# A nanobody against a bacterial DUF309 protein

A phenylalanine in a loop stood out on the target, a bacterial protein containing DUF309, because both the framework and CDR3 of the starting nanobody met its ring. Every structure and every statement about binding here came from computation, not from experiment.

Target sequence: MNEQKHAEFLEEFIECLNSKRYYDAHEALEHIWFPRRFEDSDEIRLLKGFINASVSFELEMKGREESSKKVWKNYIKYRQLLYKVDSPHLNMYHSIARYIDSVKI

Starting nanobody: QVQLQESGGGLVQAGGSLRLSCAASERGVFSGDAGWYRQAPGKEREFVATIDGDGTTNYADSVKGRFTISRDNAKNTVYLQMNSLKPEDTAVYYCAALYEEGGLERAYWGQGTQVTVSS

A model of the two together, with the target as the first chain:
Amino acid sequence: MNEQKHAEFLEEFIECLNSKRYYDAHEALEHIWFPRRFEDSDEIRLLKGFINASVSFELEMKGREESSKKVWKNYIKYRQLLYKVDSPHLNMYHSIARYIDSVKI
Amino acid sequence: QVQLQESGGGLVQAGGSLRLSCAASERGVFSGDAGWYRQAPGKEREFVATIDGDGTTNYADSVKGRFTISRDNAKNTVYLQMNSLKPEDTAVYYCAALYEEGGLERAYWGQGTQVTVSS
């Protein structure tokens, strides 16, 4: 996957988050993560973290509070990878994390 | 530390078959996503087959219909049945698994097994 396509899926994720379409958000990042999920890459693990955040929001909307909290704790662990990732998309990752954290307050 | 070990590679004539096995050092490692990749000399490592936690399989177009990935959780093993082998299937074959420890999913890889298909 080239860097332009990667950025397009990140923009789609952000748009879905802004629209509270959390299932669609997770699908957008799945396009990046799924084909690359076996890579030994902090960037790919960070994307798994963002997927977990969108799943947590979806579970909360469905009234699945305990499952939502479990998945959110996973996001918190993956989120720490922000400070290790070397990527041309790093500024977008910081923006995504700030948005996700603001939703949970 | 989770370790994966491939076996079953070797030399085979074109049109032949081989079955690769990948054993994990800990139980549950193959309950999630697992897969097979290969790397031919002078080429990048490429996707061959995956099996998801729910049992859904995916294959590279070049092997579809000839290769079958399967899993035996009781034996803690993932398999790749390779039929109708061609010289272009010659490569080192690697198994991989996604395994979650402490809420953080990591990818684990085996050391690889050589498959050589003679014309």

Residues are numbered sequentially along each chain, not by an antibody scheme.

That phenylalanine, target F38, lay against binder Y37, A96, L98, A107 and W109. Binder D33 formed a salt bridge with the neighbouring target R37, while CDR3 reached target K77 and Y78 on a helix. Each design was built from the best so far, called the reference, and compared with it. Mutations were carried forward only where stated.

## CDR3 along the target helix

E105L came out behind the starting nanobody in the prediction. Leucine kept the backbone hydrogen bond to target Y78 and added contact with target W33, so these contacts did not explain the loss.

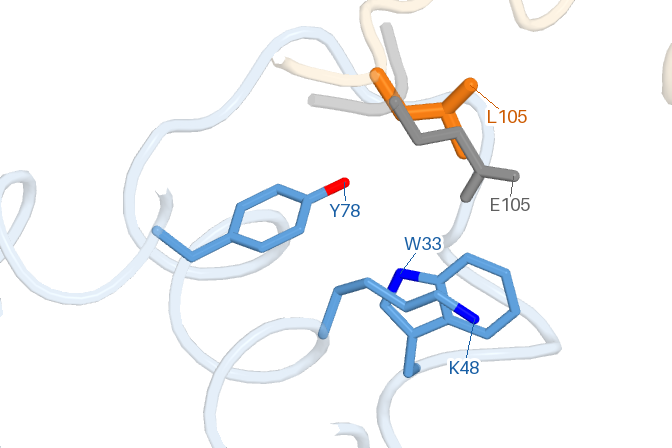
E105L near target W33, K48 and Y78, with the old side chain gray, the new one orange and target residues blue. Dashes in these pictures mark polar contacts in a single prediction; some don't hold up in repeat predictions, and the text doesn't count them.

L104I was predicted to bind more tightly and became the reference. Leucine had rested against target Y78, whereas isoleucine also reached target K77. Branching closer to the backbone may have suited the surface formed by the tyrosine ring and the lysine's hydrocarbon stem.

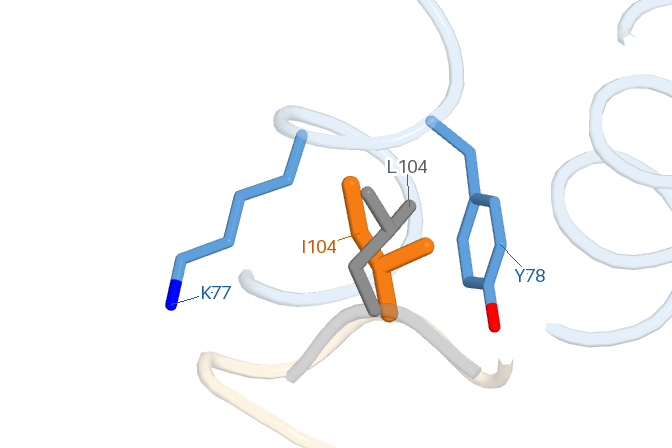
L104I beside target K77 and Y78.

E100D+E105G+A107G brought a large predicted loss. In the reference, binder E100 had grazed target N74, the E105 backbone had bonded to target Y78, and A107 had met target F38. The design could not be placed reliably, leaving its contacts unknown, though two added glycines may have loosened CDR3.

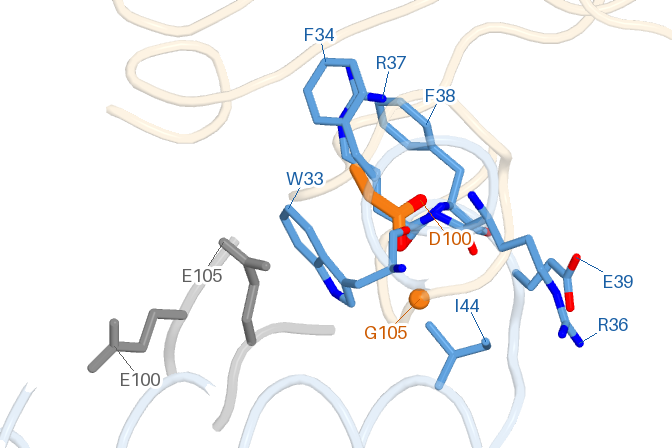
E105G and E100D laid onto the reference pose, with target residues including W33, R37 and F38.

## CDR2 and CDR3 around the aromatic patch

D52L+N58Y+A107G came out ahead in the prediction and became the reference. Binder position 52 gave up its salt bridge with target R37 but stayed against target F34, where the new Y58 joined it. G107 largely withdrew from target F38, while binder D33 gained contact with that ring and binder T50 hydrogen-bonded to target R37. A more hydrophobic cover for F34 plausibly helped, but no single mutation could be credited.

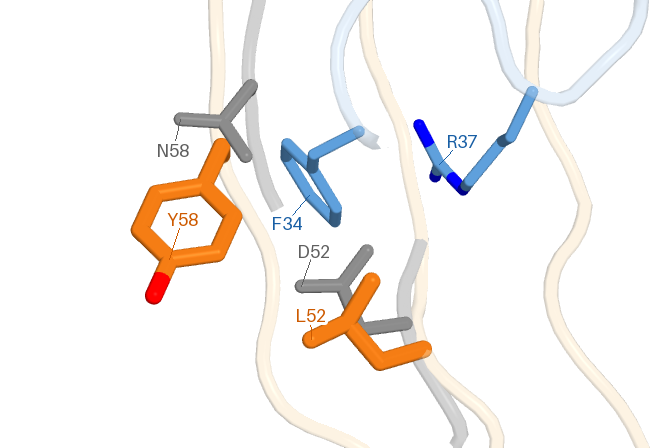
D52L and N58Y beside target F34 and R37.

E105L, repeated on this reference, was predicted to bind far more weakly. The glutamate had by now formed a salt bridge with target K48, which leucine could not keep, and binder I104 also lost contact with target Y78. New backbone hydrogen bonds, from L105 to target R45 and from binder G103 to target K77, apparently did not compensate in this background.

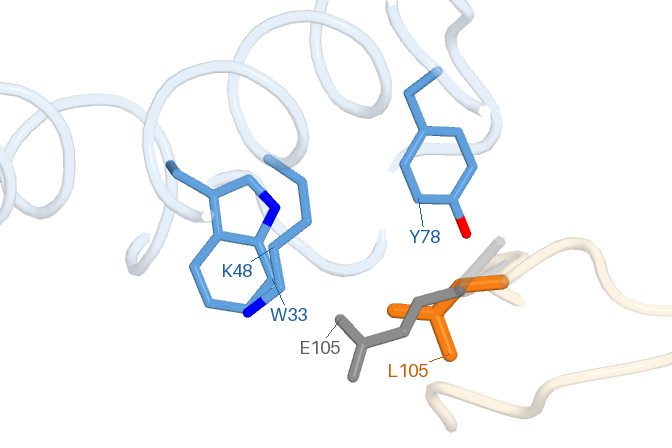
E105L with target W33, K48 and Y78.

A97G+R106G+G107T fell far behind in the prediction. Binder A97 and G107 had only brushed target F38, and binder R106 had sat near the likewise positive target R45. Removing that charge might have eased repulsion, but no dependable complex emerged to show what the mutations did.

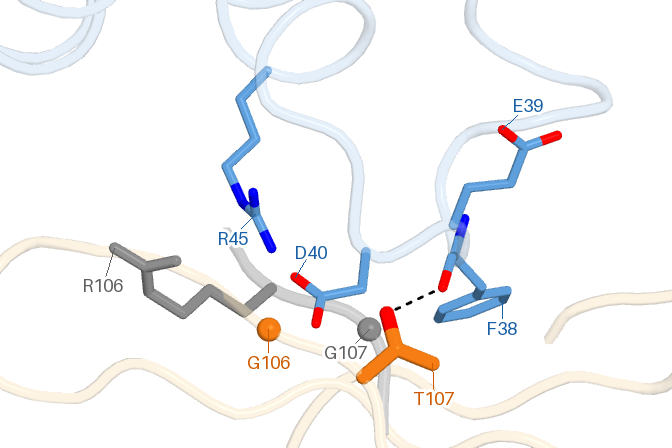
G107T and R106G near target F38, E39, D40 and R45.

For L98W, the predicted loss was large. Leucine had nestled among target W33, R37 and F38, and with tryptophan the binder's placement became uncertain. The indole was probably too bulky for that space.

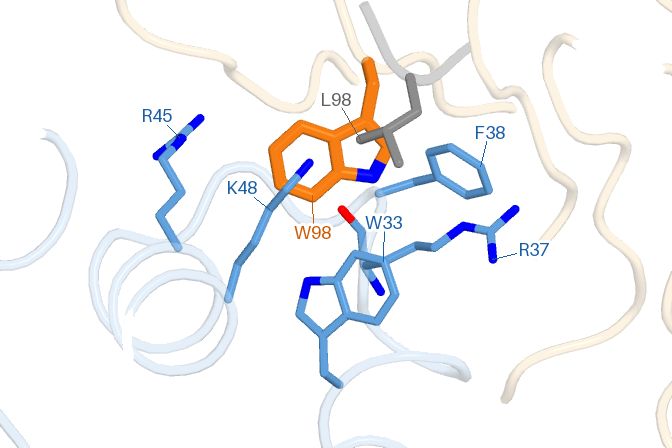
L98W among target W33, R37, F38, R45 and K48.

I104L+R106Y+G107A was predicted to bind much more weakly. L104 still met target K77 and Y78, Y106 replaced the like-charge pairing with packing against target R45, and A107 regained target F38. The backbone of binder E105 also bonded to R45. However, binder L98 lost target W33, suggesting that locally attractive contacts had come at a cost elsewhere along the loop.

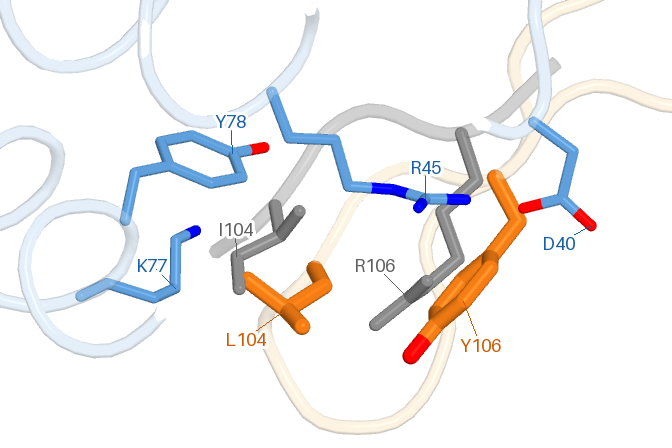
I104L and R106Y with target D40, R45, K77 and Y78.

The prediction put A96L+G103E+R106K far behind. Binder A96 had fitted against target F38, G103 had skimmed target N74, K77 and Y78, and R106 had faced target R45. Enlarging the two small residues may have crowded the interface, although there was no trustworthy pose to confirm this.

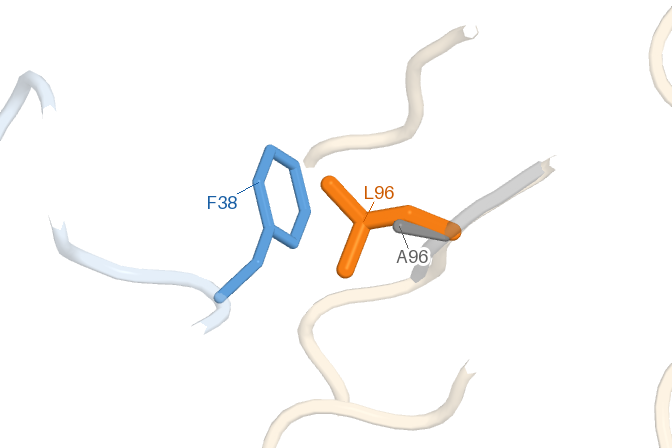
A96L laid onto the reference pose beside target F38.

L52W produced a large predicted loss. Leucine had lain against target F34, while the tryptophan design found no clear placement. As at binder position 98, an aromatic partner did not seem to mean there was room for a large ring.

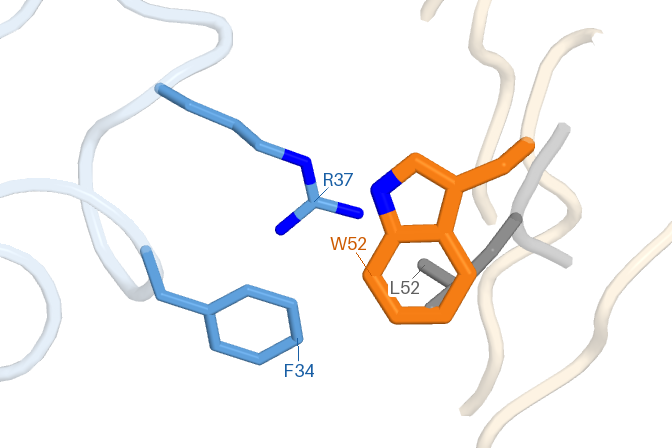
L52W next to target F34 and R37.

With G35F+T50W+E105Y, binding was predicted to be far weaker. Binder G35 had been just within reach of target F38, T50 had hydrogen-bonded to target R37, and E105 had paired with target K48. The new contacts could not be established, but three aromatic side chains may have overfilled the space while displacing polar interactions.

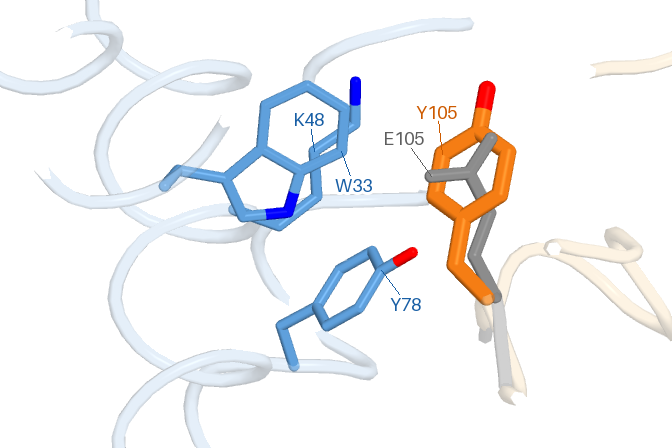
E105Y laid onto the reference pose near target W33, K48 and Y78.

V29F+L52E+L98T came out far behind in the prediction. Position 29 stayed out of steady contact, E52 only grazed target F34 and R37, and T98 kept target F38 but lost W33 and R37. Binder I104 also left target Y78. Binder E100 gained a salt bridge with target K77, and the CDR3 backbone added hydrogen bonds to target K77 and R45, yet these seemed a poor exchange for hydrophobic packing.

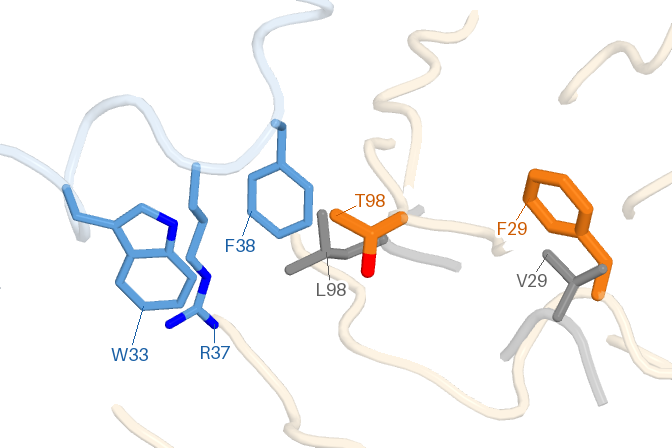
L98T and V29F with target W33, R37 and F38.

## The rim of the interface and the CDR3 tip

Y99H left predicted binding about level, and the reference was kept. Neither side chain made lasting contact with the target, consistent with a position of little direct importance to the interface.

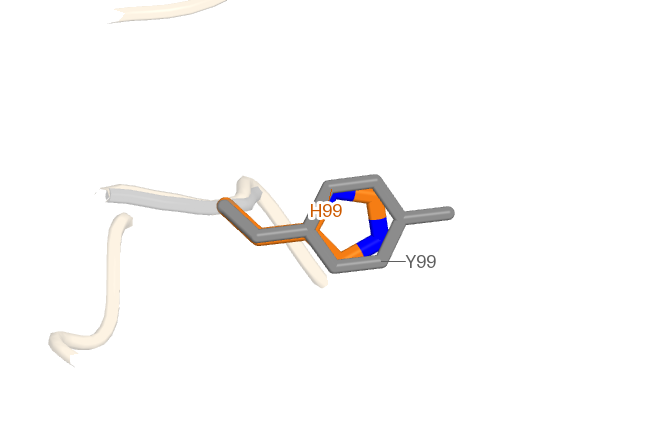
Y99H, with no target residue close enough to be drawn.

Y58H+G102D+I104V was predicted to bind more weakly. H58 lost target F34, D102 lost the glycine's light touch on target K77, and V104 merely brushed target R45 and Y78. Valine may have been too short to replace isoleucine against the helix, though its effect was not isolated.

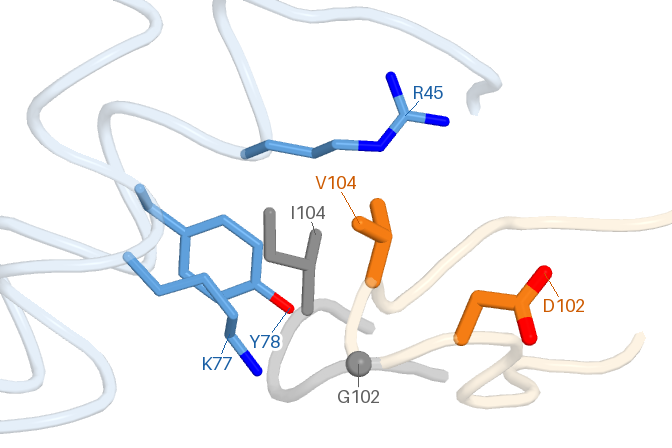
I104V and G102D near target R45, K77 and Y78.

G32N+E100D+E105L gave a predicted gain and became the reference. Positions 32 and 100 had no stable target contact before or after. L105 kept the backbone bond to target Y78 and gave up the salt bridge with target K48, so the contacts did not account for the gain. Since E105L alone had been a large predicted loss on the same reference, one or both companions evidently mattered, perhaps through loop shape.

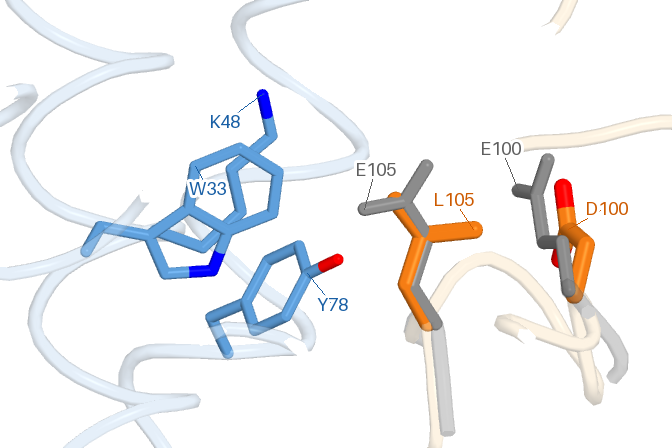
E105L and E100D with target W33, K48 and Y78.

L105V came out behind in the prediction. Both residues made the same backbone bond to target Y78, leaving the difference unexplained by contacts.

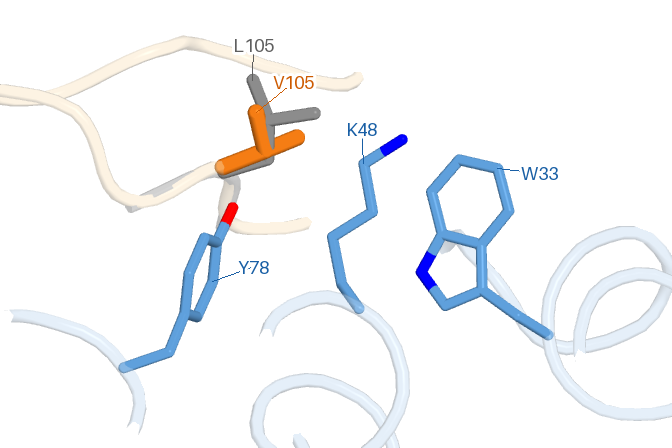
L105V near target W33, K48 and Y78.

T50D+R106W+Y108M led to a large predicted loss. Binder T50 had hydrogen-bonded to target R37, R106 had pressed against target R45 despite their shared charge, and Y108 had lacked a regular partner. Aspartate and tryptophan can both interact well with arginine, but this design yielded no reliable complex, and the cause remained open.

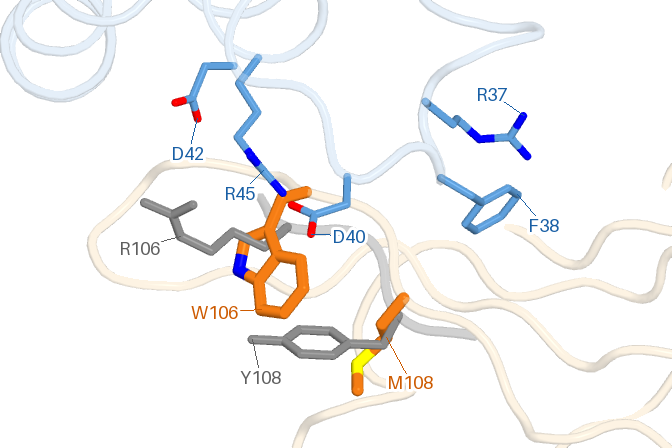
R106W and Y108M laid onto the reference pose, with target residues including R37, F38 and R45.

L52D+I104L+L105E was predicted to bind far more weakly. It restored starting residues at positions that had contacted target F34, K77 and Y78, and the binding arrangement became uncertain. Residues tolerated at the outset apparently no longer suited the mutations made around them.

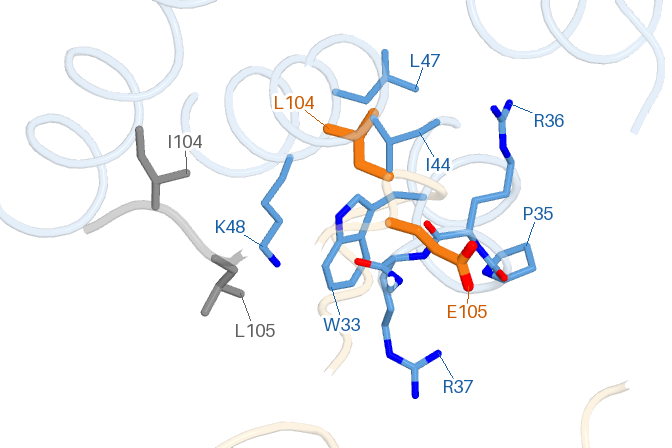
I104L and L105E laid onto the reference pose, with target residues including W33, R37, F38 and K48.

## The interface as a whole

The best design carried G32N+D52L+N58Y+E100D+L104I+E105L+A107G. It came out far ahead of the start in the prediction, with a confidently modelled interface.

Final nanobody: QVQLQESGGGLVQAGGSLRLSCAASERGVFSNDAGWYRQAPGKEREFVATILGDGTTYYADSVKGRFTISRDNAKNTVYLQMNSLKPEDTAVYYCAALYDEGGILRGYWGQGTQVTVSS

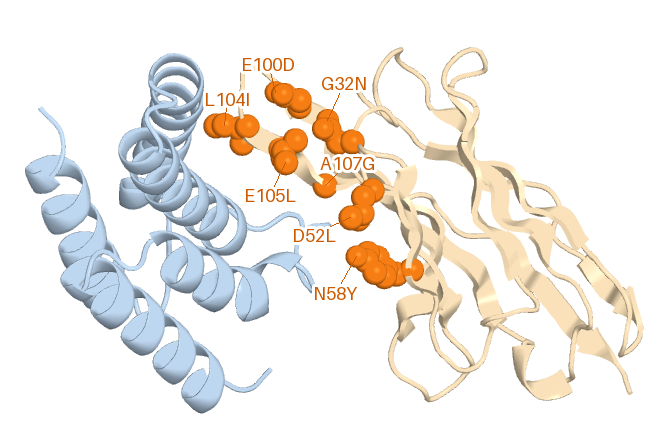
The whole final complex, with the target pale blue, the binder pale orange and side chains that differ from the start as orange spheres.

The predictions favored a binder that surrounded target F38 with D33, Y37, A96, L98 and W109, the last also bonding to its backbone. Target R37 took a salt bridge from binder D33 and a hydrogen bond from binder T50. Medium-sized aliphatic side chains suited the other main packing sites: L52 on target F34, L98 among target W33, R37 and F38, and I104 on target K77 and Y78. Binder Y58 arrived in a predicted gain, although its contact with F34 was not among those of the final interface.

Along the helix, binder G102 and L105 bonded through their backbones to target K77 and Y78, respectively. Leucine at 105 was favored over valine, but displaced glutamate only in company with N32 and D100. Binder R106 stayed against target R45, and every design replacing it fell far behind in the prediction, always alongside other mutations. The predictions argued most directly against tryptophan at 52 or 98. Less directly, they disfavored making those positions polar, shortening I104, or adding bulk to the small binder residues around target F38.